How does a binder grip a helical surface that mixes oily and aromatic side chains with charged ones? Burying the first kind is rewarding, but burying the second without a partner is costly. That is the problem posed by this DUF6415 family natural product biosynthesis protein from an unclassified Streptomyces.

The target sequence: MLGLLRRWAWTALDSEAVLDDVATALDGMTPSEEAIGTFVRRLRGHLMQLVDIAVSTRVRQKSAYADILIQQARALRAEEMPGGHHRGVPHLRRTAWFVSELLDQLVALGSIEGAA

The starting binder, a nanobody numbered sequentially along its chain: QVQLVESGGGLVQAGGSLRLSCAASGNIFSINAMGWYRQTPGSQRELVATISMTADTYAGNTNYVDSVKGRFTISGDNAKNTVYLQMSSLKPEDTAVYYCNLADFDYRRFRLYEYWGQGTQVTVSS

A model of the two together, with the target as the first chain:
């Protein structure tokens, strides 16, 4: 049961959607004030899914670089959701960067399929 | 720009102790991780221990490879940009070159810089 649940979570990752959201957030197009909260929540969801995969595959025991990413990803999640556009845009871009970097590390360390 | 200065290696008998130090010179960012890797001839460098060096609630977050848990302790002095590896109950299999590593994160530019020390030999005799 536990092993099946981990595989389900891992296979549920939509890496195309993750990459598309990262590209949108980092390409310099600023979301509207109305859209930014929803976008930040979506990127935080991607980030926590990647953290769950990283923990279940023991990535922290393999790389100091990945370990700092995981710790800082958790710190970012613990921050209050930004109110409004001024604080929201920097938070969105930071979140997207962590998603992108953690995804790259998980691929490189063999935790996510596509590490070939 | 940043240089890592390692010290504290040497020869020690099994069961003994050593304390490694690694000081980062230059300006480093408030979000960083430092750690120690080790390497024996013919093998890849492997992680030994890491610590996150921040001024917030994550100061002192540590991680260890299983083979050193309970014997090695990593700690940091944020004011000196220095980390220490206290190695106790040393075994001959701990013999290696130990490398300090810094992962220094420029949050504002979204750049990660990685630096390595020159290595210090630790030799544990039977």
């Amino acid at each position: 049961m536990l092993g099946l649940l981990r595989r389900w979570a891992w296979t549920a990752l939509d890496s195309e959607a993750v990459l598309d959201d990262v590209a949108t957030a980092l390409d310099g197009m600023t979301p509207s004030e109305e859209a930014i909260g929803t976008f930040v929540r979506r990127l935080r969801g991607h980030l926590m899914q990647l953290v769950d995969i990283a923990v279940s595959t023991r990535v922290r025991q393999k790389s100091a670089y990945a370990d700092i990413l995981i710790q800082q990803a958790r710190a970012l999640r613990a921050e209050e959701m930004p109110g409004g556009h001024h604080r929201g845009v920097p938070h969105l871009r930071r979140t997207a960067w962590f998603v992108s970097e953690l995804l790259d590390q998980l691929v490189a360390l063999g935790s996510i399929e596509g590490a070939a | 720009q940043v240089q890592l200065v390692e010290s504290g290696g040497g020869l020690v008998q099994a069961g003994g102790s050593l304390r490694l130090s690694c000081a980062a010179s230059g300006n480093i960012f408030s979000i960083n991780a430092m750690g120690w890797y080790r390497q024996t001839p013919g093998s890849q460098r492997e992680l030994v221990a890491t610590i996150s060096m921040t001024a917030d609630t994550y100061a002192g977050n540590t991680n260890y490879v299983d083979s050193v848990k309970g014997r090695f302790t990593i700690s940091g002095d944020n004011a000196k940009n220095t980390v220490y590896l206290q190695m106790s109950s040393l075994k001959p299999e701990d013999t290696a070159v130990y490398y300090c590593n810094l992962a220094d994160f420029d949050y504002r530019r979204f750049r990660l810089y990685e630096y390595w020390g020159q290595g210090t030999q630790v030799t544990v005799s039977s």

All structures and effects here are model predictions, untested by experiment. Each variant is built on the best design so far, the template, and compared with it.

## Position 105

Could F105L boost the binder's avidity for the target? Yes, it likely boosts binding. In the binder's CDR3 loop, leucine rests against the target's Trp97 and Phe98, as phenylalanine did, and binder Ala103 now reaches target Tyr65. A smaller hydrophobic group may let the loop settle closer. This becomes the template.

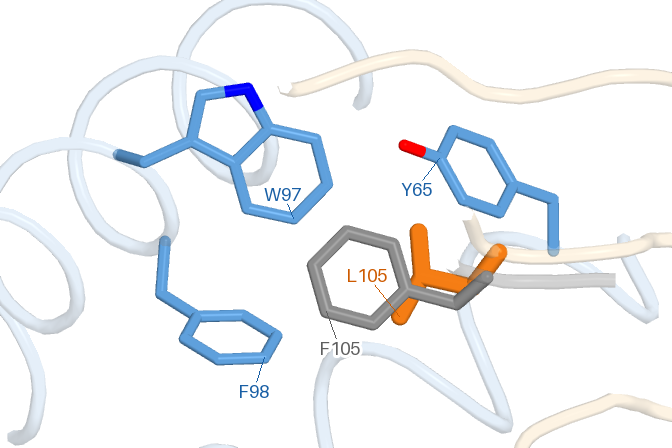
F105L beside target Tyr65, Trp97 and Phe98, with the old side chain gray, the new orange and the target blue. Only one of the repeated predictions is pictured each time, with dashes for its possible hydrogen bonds; only those that persist from model to model count as bonds in the text.

## Positions 52 and 111

Would S52G+R111P compromise the binder's hold? Yes, likely severely, and no reliable pose emerges. Glycine removes the CDR2 hydroxyl that hydrogen-bonds to target Gln71, while proline constrains CDR3 where arginine grazed target Trp97. Either could be responsible.

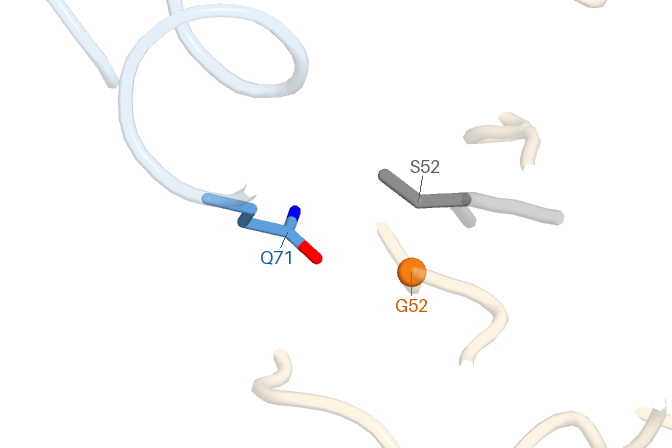
S52G beside target Gln71.

## Position 110

After F110G, does predicted binding go down? Yes, it drops, and the pose becomes uncertain. The binder's Phe110 lay against target Trp97 and hydrogen-bonded to it through the backbone. Glycine removes the ring and loosens the loop, apparently with nothing here to compensate.

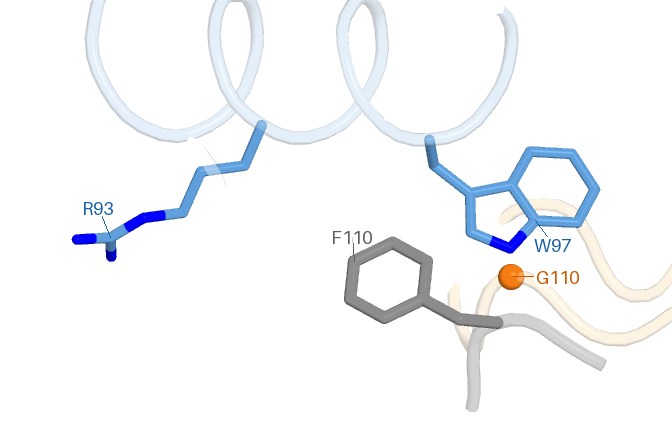
F110G near target Arg93 and Trp97.

## Positions 50 and 107

Is the T50L+Y107R variant expected to bind less well than the template? Yes, far less well, with no dependable pose. Leucine cannot keep binder Thr50's hydrogen bond to target Asp67. Binder Tyr107 lay against target Arg94 and Phe98, where another arginine might be repelled. We cannot separate these costs.

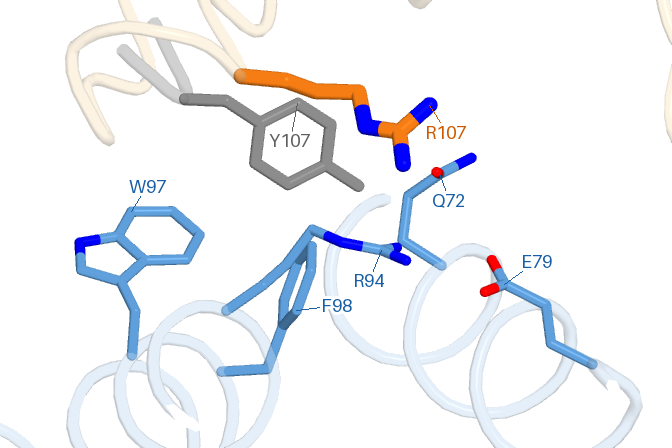
Y107R near target Gln72, Glu79, Arg94, Trp97 and Phe98.

## Position 112

Suppose L112I were present: would we have a poorer binder? No, it is predicted to be about as good. This CDR3 residue keeps its contact with target Tyr65 and adds Trp97 and Glu101, so more contacts need not mean a better design. The template keeps leucine.

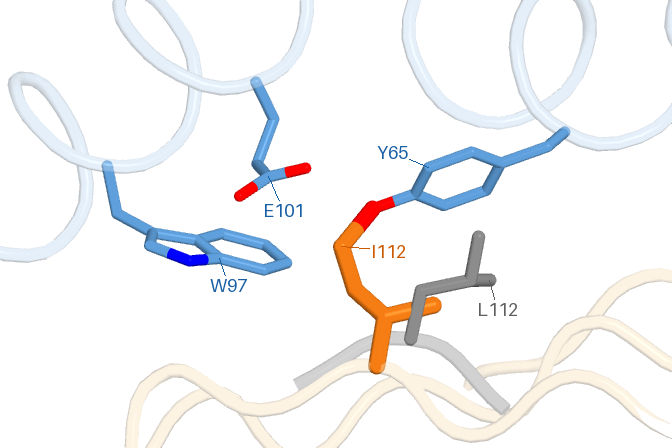
L112I with target Tyr65, Trp97 and Glu101.

## Back to position 105

What does L105A do to predicted affinity? It lowers it sharply, leaving no trustworthy pose. Alanine's methyl probably cannot span the gap to target Trp97 and Phe98. Leucine improved on phenylalanine, but shrinking further seems to give up necessary hydrophobic bulk.

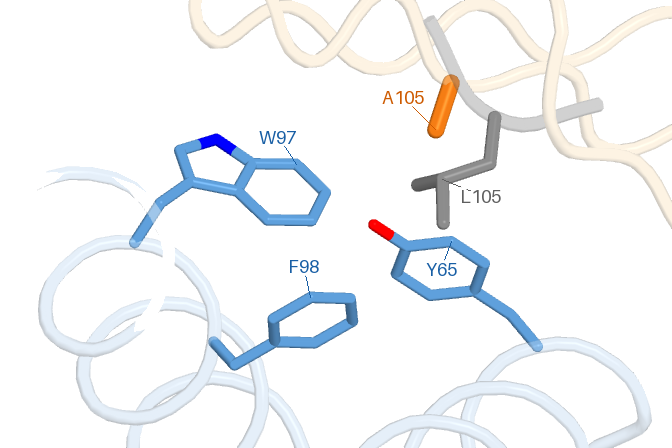
L105A near target Tyr65, Trp97 and Phe98.

## Positions 50 and 101

Could T50A+N101E strengthen binding? No, it likely weakens it, and the binder's placement becomes doubtful. Alanine gives up threonine's hydrogen bond to target Asp67. Glutamate brings a charge where the binder's Asn101 just brushed the nonpolar target Ala64. Either or both may hurt.

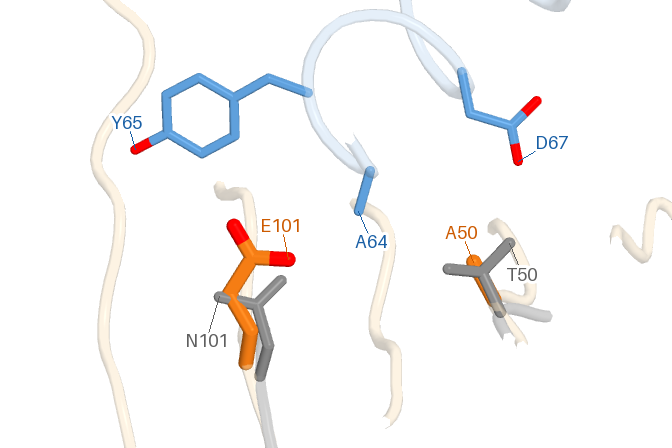
T50A+N101E near target Ala64, Tyr65 and Asp67.

## Position 32

Would N32I loosen the binder's grip? Yes, probably by a lot, and the model finds no convincing pose. In CDR1, asparagine only skimmed target Ile68, so an oily replacement looks reasonable. The contacts do not explain the loss, though branching next to the backbone might disturb the loop.

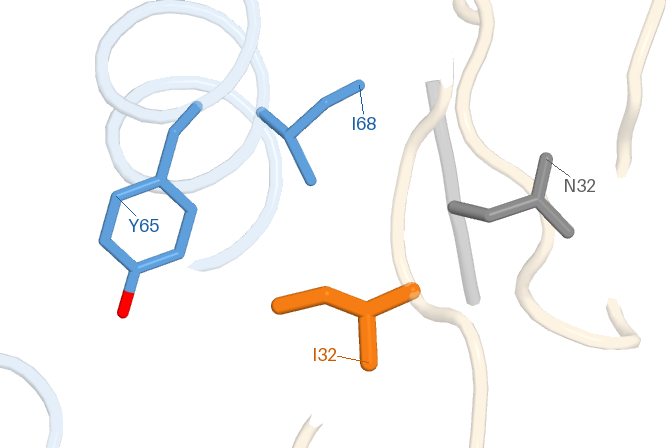
N32I near target Tyr65 and Ile68.

## Position 103

With A103V, does computed binding fall? No, it rises instead. Alanine in CDR3 touched only target Tyr65, whereas valine also meets Ala64 and Ile68. Its extra methyl groups plausibly fill a small hydrophobic hollow, even though binder Ile31 loses touch with Ile68. Valine joins the template.

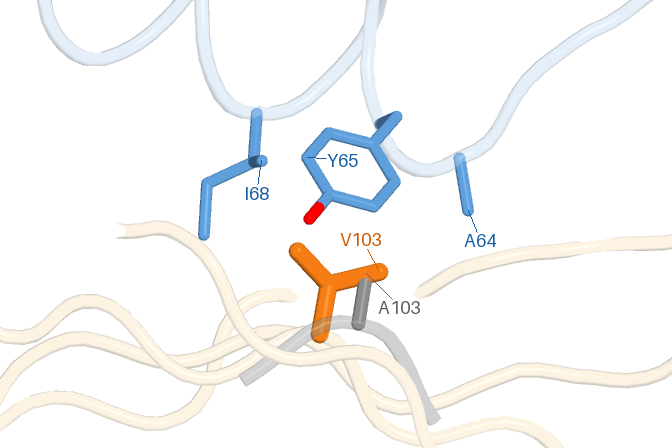
A103V with target Ala64, Tyr65 and Ile68.

## Positions 111 and 114

Should we expect R111I+E114L to bind less well than the template? Yes, much less well, without a credible pose. The binder's Arg111 and Glu114 made only glancing contact with target Trp97 and Tyr65, respectively. Those contacts explain little; perhaps these charged residues help CDR3 keep its shape.

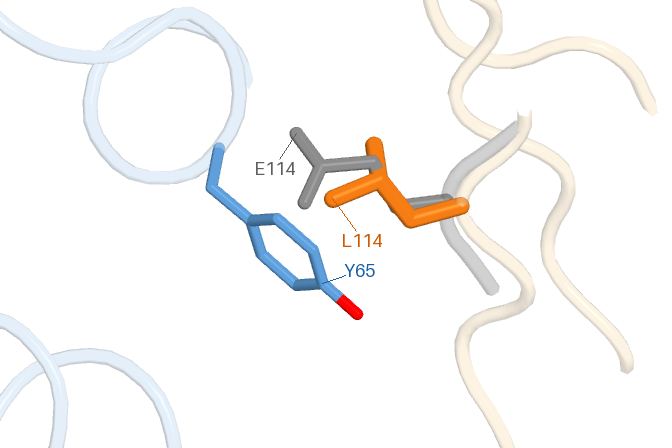
E114L near target Tyr65, with the variant laid onto the earlier design's pose.

## Position 50 alone

Suppose we make T50R: is the binder poorer? Yes, far poorer by prediction, with no settled pose. Arginine could in principle pair with target Asp67, but threonine already hydrogen-bonds there while nestling against Ala64. There is probably no room for so long a side chain.

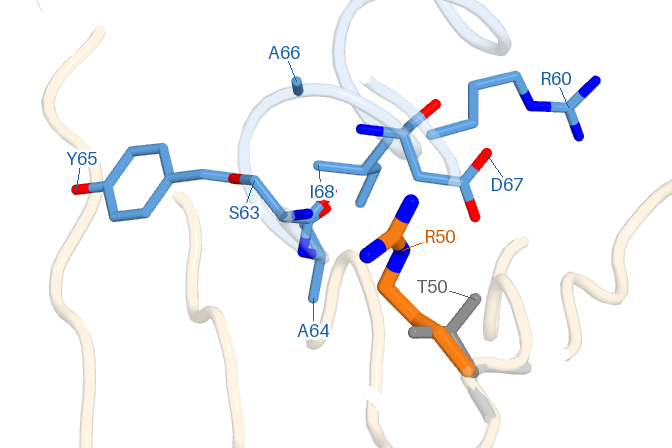
T50R amid target Arg60 and Ser63 through Ile68, with the variant laid onto the earlier design's pose.

## Position 52 alone

What does S52T do to modelled affinity? It leaves it essentially unchanged. Threonine preserves serine's hydrogen bond to target Gln71, and its added methyl seems merely tolerated. Serine stays in the template.

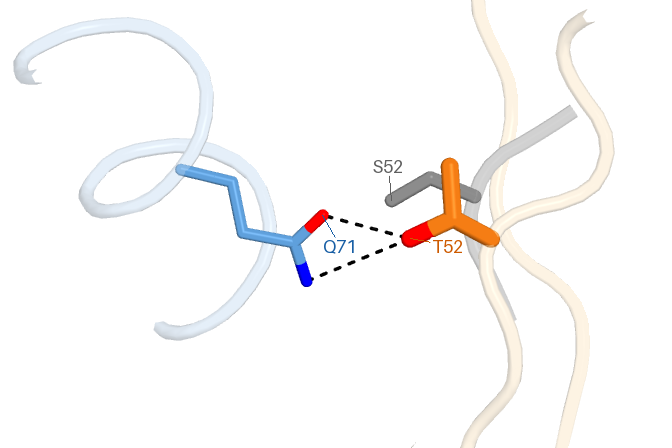
S52T beside target Gln71.

## Back to position 32

Could N32Q improve binding? Yes, it likely does. Longer than asparagine, glutamine makes real contact with target Ile68, and unlike isoleucine it stays polar and unbranched near the backbone. The pose also shifts: binder Thr54 and the backbone of Asp56 hydrogen-bond to target Gln71, and binder Tyr58 to target Gln61, while some other contacts lapse. The gain may therefore be spread across the interface. We carry Gln32 forward.

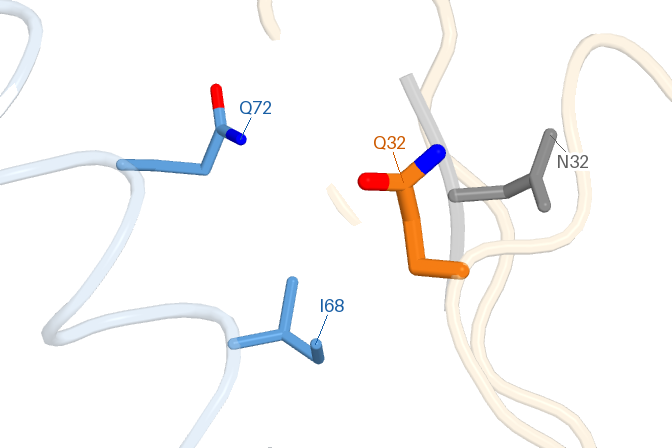
N32Q with target Ile68 and Gln72.

## Positions 32 and 111

Would Q32F+R111M weaken the hold? Yes, likely drastically, and the pose is unresolved. A rigid ring may crowd target Ile68 where glutamine fitted, and methionine removes the charge from a residue now lying against target Trp97. Neither can be blamed alone.

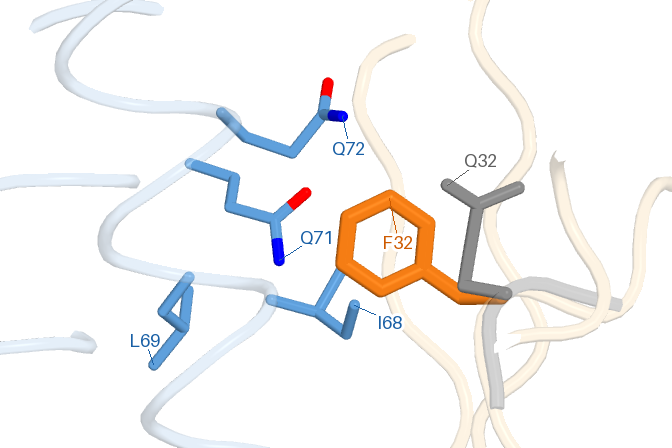
Q32F near target Ile68, Leu69, Gln71 and Gln72, with the variant laid onto the earlier design's pose.

## Positions 110 and 111

After F110G+R111Y, does predicted binding decline? No, it improves. Phe110 in this template leaned on target Arg94, and glycine only grazes Arg94 and Phe98. Tyrosine, however, covers both Arg94 and Trp97, where arginine met just Trp97, and binder Leu105 gains target Gln72.

Why did F110G alone fare worse? Perhaps tyrosine now supplies the missing ring, while glycine gives it freedom to fit. But the template has changed since then, and R111Y is never tried alone, so the credit goes to the pair. Both enter the template.

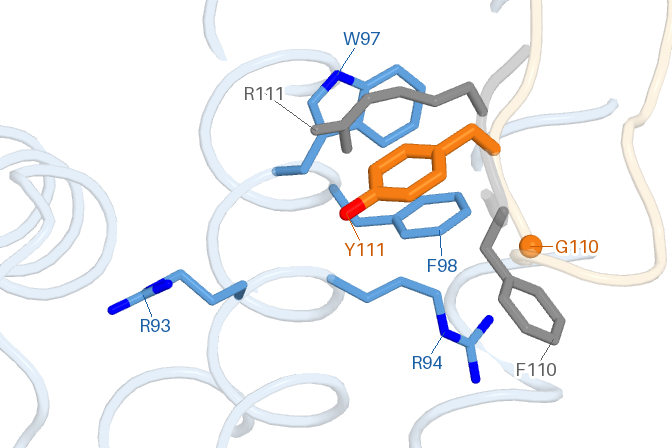
F110G+R111Y with target Arg93, Arg94, Trp97 and Phe98.

## Position 114

Is E114Y predicted to bind less well than the template? Yes, markedly less well, with no secure pose. The binder's glutamate now sits against target Tyr65. A second ring might seem a natural partner, but it may be too bulky, or the lost charge may matter.

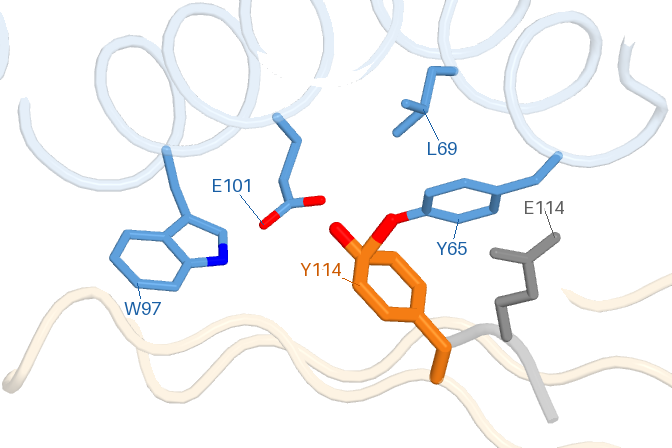
E114Y near target Tyr65, Leu69, Trp97 and Glu101.

## What the target asks for

The best design carries N32Q+A103V+F105L+F110G+R111Y. It is predicted to bind far better than the start, with a confidently modelled interface.

Its sequence: QVQLVESGGGLVQAGGSLRLSCAASGNIFSIQAMGWYRQTPGSQRELVATISMTADTYAGNTNYVDSVKGRFTISGDNAKNTVYLQMSSLKPEDTAVYYCNLVDLDYRRGYLYEYWGQGTQVTVSS

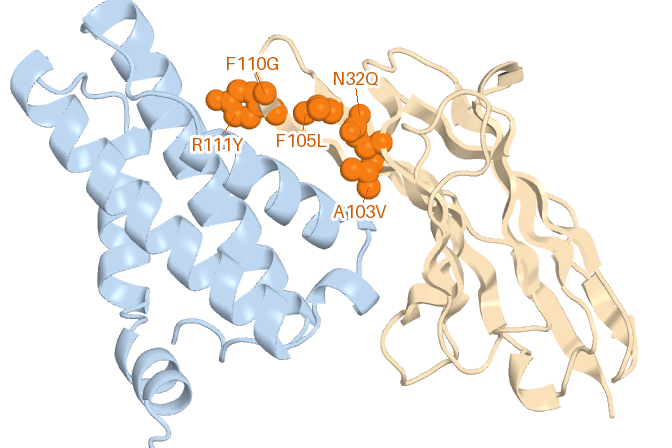
The final complex, with the target pale blue, the binder pale orange and the mutated side chains as orange spheres.

The predictions favor medium-sized hydrophobic side chains over the target's Ala64, Tyr65, Ile68 and Leu69, supplied by binder Val103 and Leu112, with isoleucine an apparent equal at 112. They favor leucine at binder position 105, finally against target Gln72, and an aromatic ring against target Arg94 and Trp97, here binder Tyr111 paired with Gly110.

Polar binder residues complete the predicted interface: flexible Gln32 at target Ile68, compact Thr50 at Ala64, Glu114 at Tyr65, and framework Tyr37 hydrogen-bonded to Ala64's backbone. Nearby, binder Leu47 rests on target Lys62.

What should we avoid? In the binder, the predictions argue against arginine at 50, isoleucine at 32, alanine at 105, tyrosine at 114, and removing the ring at 110 without supplying another. They favor a close fit over simply adding oily bulk.